Interviewer: The target is a CutA homolog from Protostomia: MADSTHWKFGLLMPIALSVTRRFLSTMASSSTYVAGTHSMAFVTAPSQEVAKKIAGGLVKNKLAACVNIIPNIVSVYEWKEEINEDPEVLMMIKTRTTRLEELTKFVKENHPYDVCEVISAPIAQGNKPYLDWISEIVPEKQ

The starting design is a 77-residue minibinder: QDDRDFSPNFREIMTKMRPAVESLAASGQPVSIRRFTRHGEMVAERHGLPFDEAEFERELRRFVAHARARARAEAQQ

Computed backbone of the complex, before any changes:
């Protein structure tokens, strides 16, 4: 009984160490995604033509990895005490969070609205190959 | 001729929005008069330009109509 208990503790020590080393090695070699490293940004545009032009510029300038253009949205808002319903287009932009300020500037300079709608949310998680691809396409600030 | 049909103030406010409005109008897509009027007011406010909502909306409706008429005429040539 004592020998069996003693061996169990000895055996568990090597196993626990091995698992710990594998966990640490995995973290070092495979880069765990840190929540919020990338962001989704949202921009409304009056037409698909405007959205495509801005999206193309963002990707060409490496300020976004991908822009999904969602046609046929309706923007509902109150203005001058009336409810308005405007046909528009939505851009969903995937990029690095550290590039959001530059991305916003680019959108503002190229958007037909003087005060355009740009908001964002951090990406909490996603599949690793896709998140790594965003990092490859959108470099850190230069 | 387009310049003579619209006040200098309207043209200045519309500077950034004009290509988008023209494209929507020419393709027969909806042009939200209220949305573009709202943004026109924002431009006027930021740049200290006079803004009369009713007059701006009238000029904008005429602008859209002219862009649609021009596009139809060009398509028949």
């Amino acid at each position: 009984m004592a020998d069996s208990t003693h061996w169990k503790f000895g055996l568990l020590m090597p196993i626990a160490l091995s698992v710990t080393r594998r966990f640490l090695s995995t973290m070092a070699s495979s880069s765990t995604y840190v929540a919020g490293t990338h962001s989704m940004a949202f921009v409304t545009a009056p037409s698909q033509e405007v959205a495509k032009k801005i999206a193309g510029g963002l990707v060409k300038n490496k300020l976004a990895a991908c822009v999904n253009i969602i046609p046929n949205i309706v923007s509902v808002y109150e203005w001058k005490e009336e409810i308005n319903e405007d046909p528009e287009v939505l851009m969903m932009i995937k990029t690095r969070t550290t590039r959001l300020e530059e991305l916003t500037k680019f959108v503002k300079e190229n958007h037909p609205y003087d005060v355009c709608e740009v908001i964002s949310a951090p990406i909490a998680q996603g599949n690793k190959p896709y998140l790594d691809w965003i990092s490859e396409i959108v470099p850190e600030k230069q | 001729q387009d310049d003579r049909d619209f006040s200098p103030n309207f043209r200045e406010i519309m500077t950034k929005m004009r290509p988008a409005v023209e494209s929507l109008a020419a393709s027969g897509q909806p042009v939200s008069i209220r949305r573009f009027t709202r943004h026109g007011e924002m431009v006027a406010e930021r740049h200290g330009l006079p803004f009369d909502e009713a007059e701006f909306e009238r000029e904008l409706r005429r602008f859209v109509a002219h862009a649609r008429a021009r596009a139809r005429a060009e398509a028949q040539q």

What does the site look like?

Designer: The binder's second helix lies across the target's Tyr77, Trp79 and Tyr113, among the acidic Glu82, Asp86, Glu88, Asp114 and Glu117. Its first helix meets target Pro112. All structures and outcomes here are computed, not measured, with each effect coming from a comparison of predicted interfaces.

Interviewer: Take R34K with V43I. Binder Arg34 touches target Trp79, Glu82 and Asn84, while Val43 meets target Asp114. Beneficial, detrimental or neutral?

Designer: Detrimental, in the prediction. Isoleucine keeps its contact, but lysine retains only the Glu82 salt bridge. It probably cannot match arginine's broad, flat tip for simultaneous packing and hydrogen bonding.

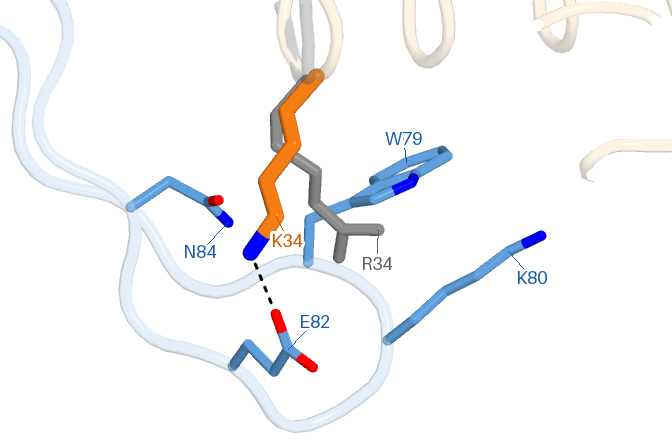
R34K near target Trp79, Glu82 and Asn84, with the old side chain gray, the new one orange and target residues blue. The close-ups each come from a single predicted structure, whose polar contacts are dashed; the discussion ignores those that don't recur across predictions.

Interviewer: What's the verdict on E41Y with R46Q? Binder Glu41 and Arg46 form salt bridges with target Lys80 and Asp114, respectively.

Designer: Unfavourable, with weaker predicted binding. Tyrosine finds no steady partner, and glutamine only grazes target Asp114 and Val115. Losing both charge pairs is the likely cost.

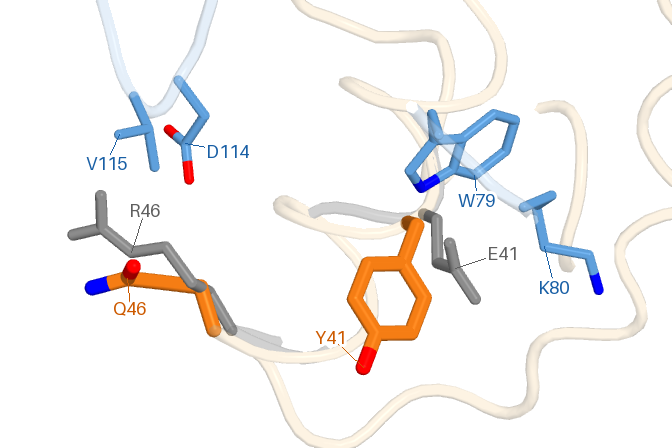
R46Q and E41Y with target Trp79, Lys80, Asp114 and Val115.

Interviewer: Binder Met42 brushes target Val115, and Val43 rests against target Asp114. Does M42Q with V43F make a poorer binder?

Designer: No, a better one by prediction, so both mutations carry forward. Their contacts hardly change, though binder Lys16 trades a backbone hydrogen bond to target His111 for a salt bridge with Asp114. The cause isn't clear from that.

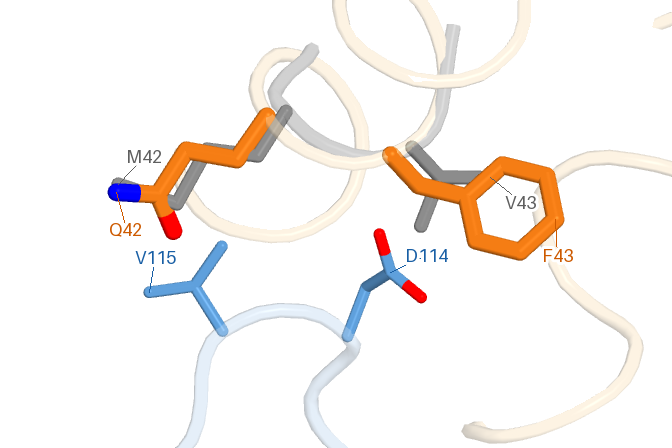
V43F and M42Q beside target Asp114 and Val115.

Interviewer: Would I regret ordering M17I with S32E? Binder Met17 lies against target Pro112 and Tyr113, and Ser32 hydrogen-bonds to target Asp86.

Designer: Probably; predicted binding gets much worse. Isoleucine loses Pro112, and glutamate reaches target Pro87 but sits close to Asp86, where like charges may repel.

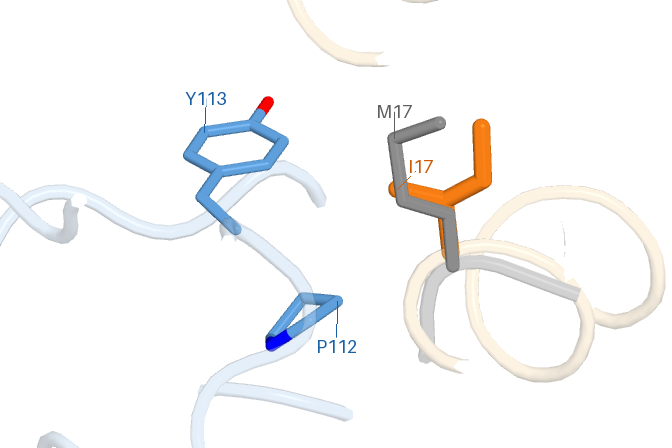
M17I beside target Pro112 and Tyr113.

Interviewer: How would you label R35W with E41R? Binder Arg35 contacts target Asp86, Glu88 and Tyr113, and Glu41 pairs with target Lys80.

Designer: Strongly detrimental, as modelled. No reliable pose emerges, so I can't describe new contacts. Plausibly, tryptophan suits the acidic patch poorly and arginine repels Lys80.

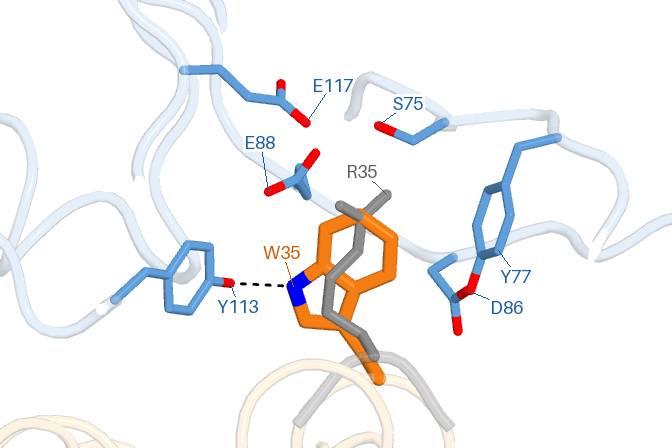
R35W with target Tyr77, Asp86, Glu88, Tyr113 and Glu117.

Interviewer: And the verdict on S23R with F36A? Binder Ser23 hydrogen-bonds to target Glu49, and Phe36 nestles against target Pro46 and Tyr113.

Designer: Unfavourable, with far weaker predicted binding. Arginine pairs with Glu49 but also approaches the target's positive Lys53. Alanine holds no lasting contact, so lost hydrophobic packing may contribute.

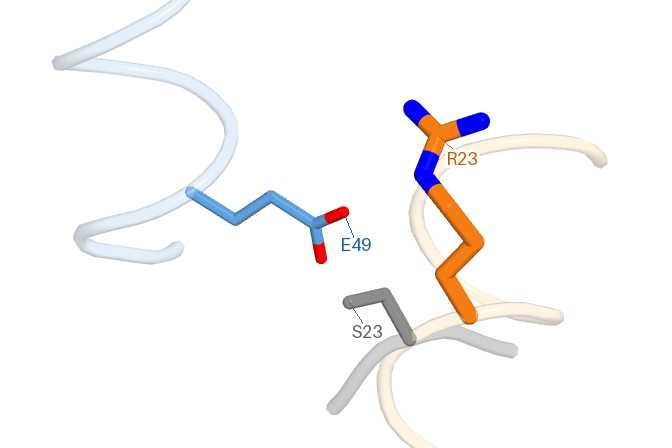
S23R beside target Glu49.

Interviewer: Now F36A comes with A20L, where binder Ala20 touches target Pro112. Is that poorer than the best design so far?

Designer: Yes, it's predicted to be poorer. Leucine keeps Pro112 and reaches target Pro46 and Tyr113, the phenylalanine's former partners. That apparently doesn't make up for the ring, although F36A is never tested alone.

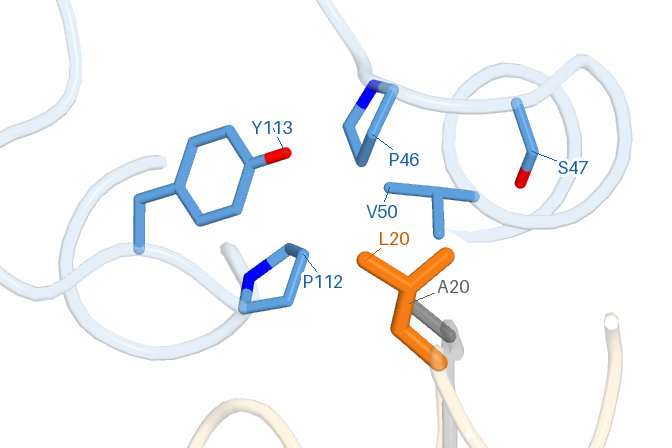
A20L among target Pro46, Pro112 and Tyr113.

Interviewer: Is L24I with R34Y an order I'd regret? Binder Leu24 meets target Pro46 and Ser47, and Arg34 still holds target Trp79, Glu82 and Asn84.

Designer: Probably, since modelled binding falls sharply. Isoleucine keeps both contacts, but tyrosine only skims Trp79 and Asn84 and cannot form the salt bridge. That makes position 34 the likelier cause.

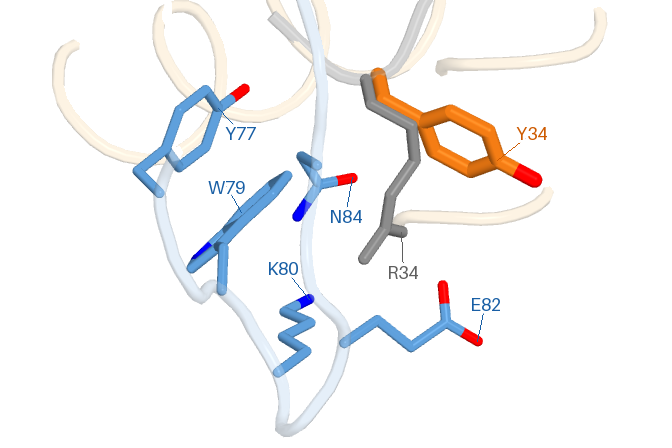
R34Y near target Trp79, Glu82 and Asn84.

Interviewer: Choose a label for F43Y with E53D. Binder Phe43 contacts target Asp114, and Glu53, in the third helix, pairs with target Lys80.

Designer: Neutral in the prediction, and neither mutation is kept. Tyrosine packs as phenylalanine does, while the shorter aspartate scarcely reaches Lys80. That salt bridge seems dispensable.

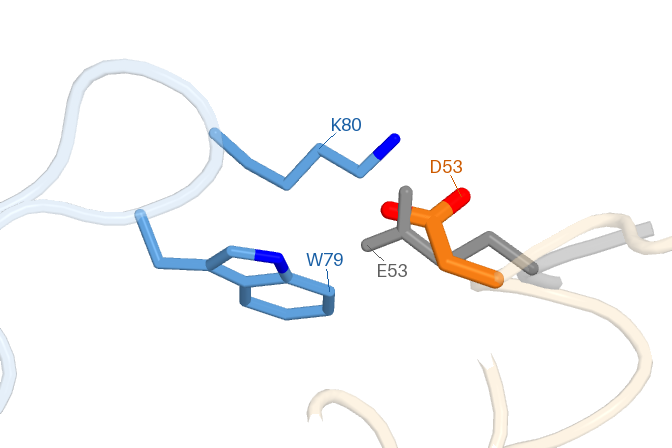
E53D near target Trp79 and Lys80.

Interviewer: What's your verdict on R38F with H39K? Binder Arg38 lies on target Tyr77 and Trp79 and pairs with Glu117. Binder His39 touches target Tyr113.

Designer: Favourable: predicted binding improves, and both carry forward. Phenylalanine keeps the aromatic contacts. Lysine keeps Tyr113, takes over the Glu117 salt bridge and hydrogen-bonds to target Val115's backbone. The pair may divide the work well, with a ring against rings and a charge against the acid.

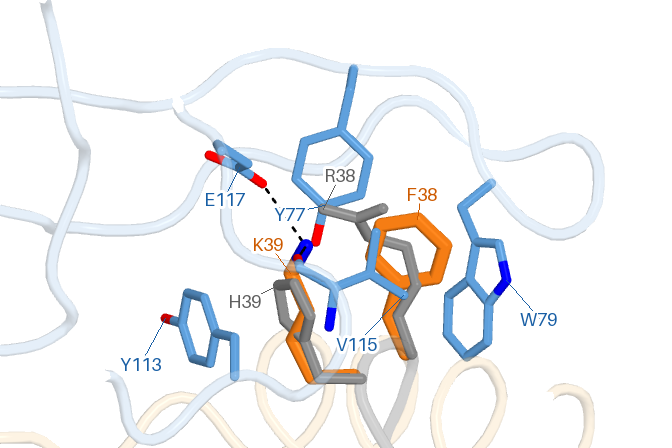
R38F and H39K with target Tyr77, Trp79, Tyr113, Val115 and Glu117.

Interviewer: Binder Leu24 touches target Ser47, and Thr37 touches target Trp79. Is the design with L24V and T37E a poorer binder?

Designer: Yes, according to the prediction. Glutamate still meets Trp79, but valine looks too short to pack well against Ser47. Binder Arg35 also loses target Tyr113, so the damage may be spread out.

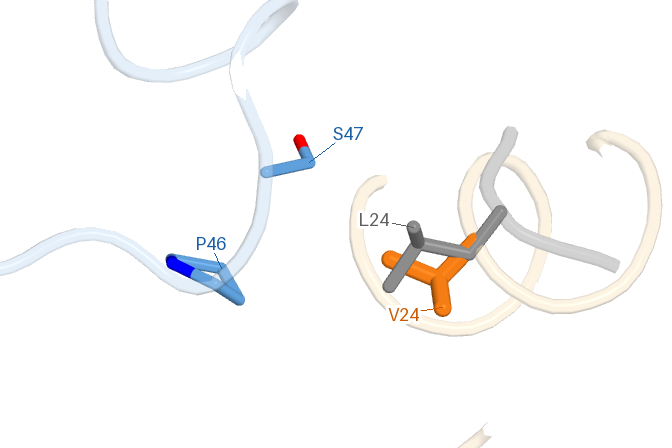
L24V near target Pro46 and Ser47.

Interviewer: Would I regret S32G with R35K? Binder Ser32, in the loop, hydrogen-bonds to target Asp86. Binder Arg35 contacts target Tyr77, Asp86 and Tyr113 and pairs with Glu88 and Glu117.

Designer: No, predicted binding improves, and both are kept. Glycine makes little contact, while lysine retains both salt bridges and adds hydrogen bonds involving backbone with Tyr77 and Asp86. Binder Arg34 gains one with Asp86 too, and binder Pro30 reaches target Pro87. Smaller side chains may let this stretch settle closer.

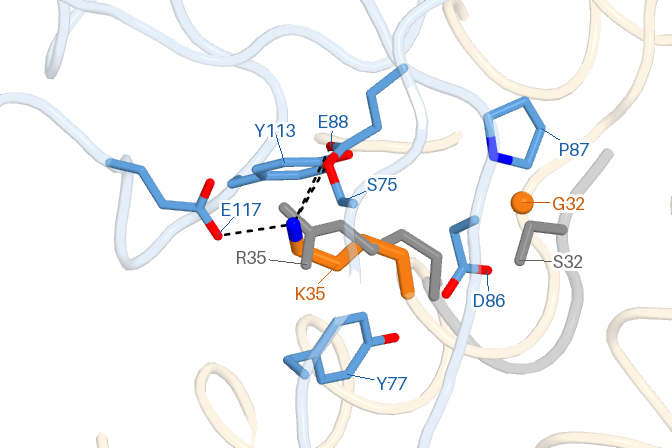
R35K and S32G with target Tyr77, Asp86, Pro87, Glu88 and Glu117.

Interviewer: Which label fits Q29M with R34W? The binder's loop residue Gln29 has no steady partner, while Arg34 touches target Trp79, Glu82, Asn84 and Asp86.

Designer: Detrimental, by a large predicted margin. The pose is too uncertain to read contacts from. I suspect the bulky, uncharged tryptophan cannot replace arginine's polar interactions.

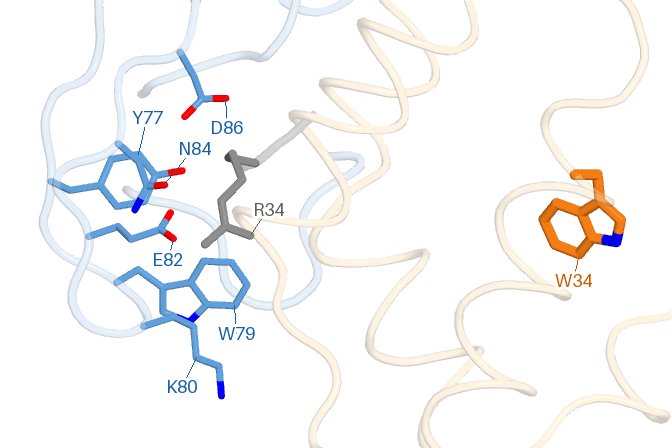
R34W laid onto the earlier design's pose, near target Trp79, Glu82, Asn84 and Asp86.

Interviewer: And the verdict on Q29N with R34M, replacing those same residues?

Designer: Unfavourable, with weaker binding expected. Asparagine finds no steady partner either. Methionine preserves packing on target Trp79 and Asn84 and the backbone bond with Asp86, but loses the Glu82 salt bridge and Asn84 hydrogen bond. Packing alone seems insufficient.

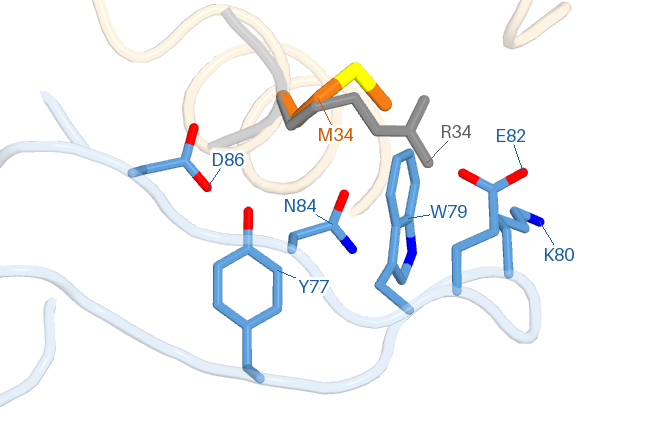
R34M near target Trp79, Glu82, Asn84 and Asp86.

Interviewer: Binder Lys16 touches target Pro112 and pairs with Asp114. Binder Glu41 hydrogen-bonds to target Trp79 and pairs with Lys80. Does K16Y with E41L bind more poorly?

Designer: Yes, in the model. Tyrosine still packs against Pro112 and leucine against Trp79, but both salt bridges and the hydrogen bond vanish, which probably explains the decline.

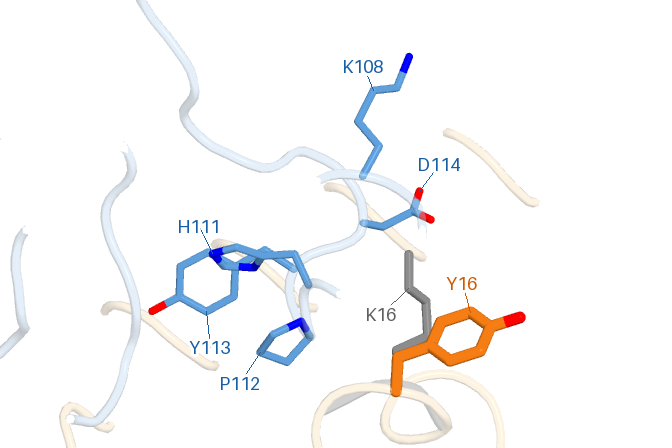
K16Y near target Pro112 and Asp114.

Interviewer: Might I regret G32Y with E53M? Binder Gly32 just brushes target Asp86 and Pro87, and Glu53 rests on target Trp79 and Lys80.

Designer: Probably; predicted binding is far worse. Methionine keeps both contacts. Tyrosine touches Pro87, but binder Pro30 loses that contact and Arg34 loses its backbone bond with Asp86. The ring may push the loop away.

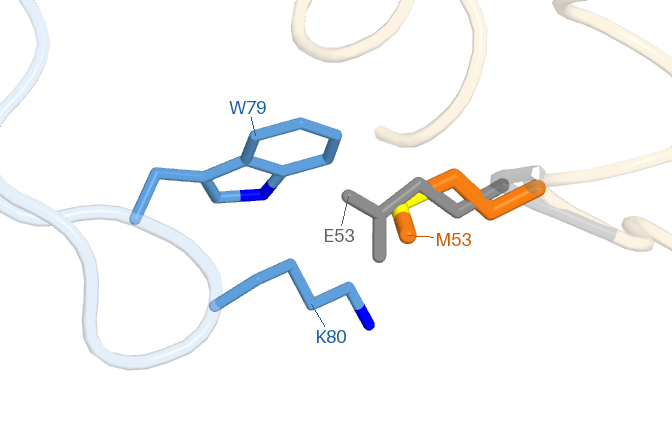
E53M beside target Trp79 and Lys80.

Interviewer: Which design comes out best overall?

Designer: The one carrying S32G, R35K, R38F, H39K, M42Q and V43F, which has a confidently modelled interface and is predicted to bind far better than the start: QDDRDFSPNFREIMTKMRPAVESLAASGQPVGIRKFTFKGEQFAERHGLPFDEAEFERELRRFVAHARARARAEAQQ

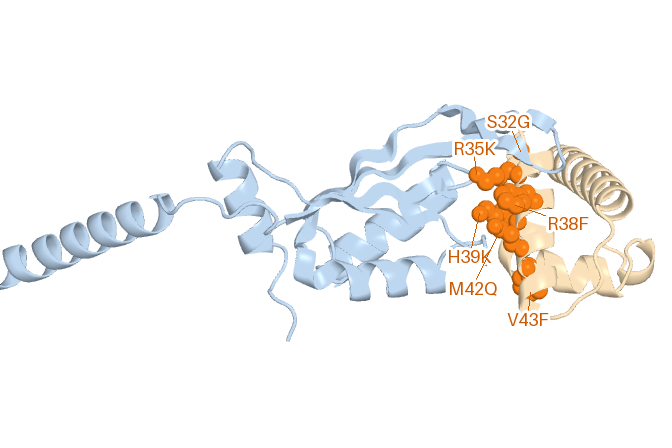
The final complex, with the target pale blue, the binder pale orange and side chains that differ from the start as orange spheres.

Interviewer: So what does this target want from a binder?

Designer: Mutations come in pairs, so individual credit is uncertain, but the predictions favour a helix offering positive charges to the target's acids and rings to its aromatics. That means binder Arg34 for target Trp79, Glu82 and Asn84, binder Lys35 and Lys39 for target Glu88 and Glu117, and binder Lys16 and Arg46 for target Asp114. Binder Glu41 complements target Lys80.

For packing, they favour binder Phe36 against target Pro46 and Tyr113, binder Phe38 against target Tyr77 and Trp79, and binder Leu24 against target Ser47. Binder position 43 accepts phenylalanine or tyrosine, and position 32 does best with glycine, alongside Lys35.

They argue against replacing binder Arg34, even with lysine, removing the charge at 41, shrinking Phe36, putting tryptophan at 35, or placing an acidic or bulky side chain at 32.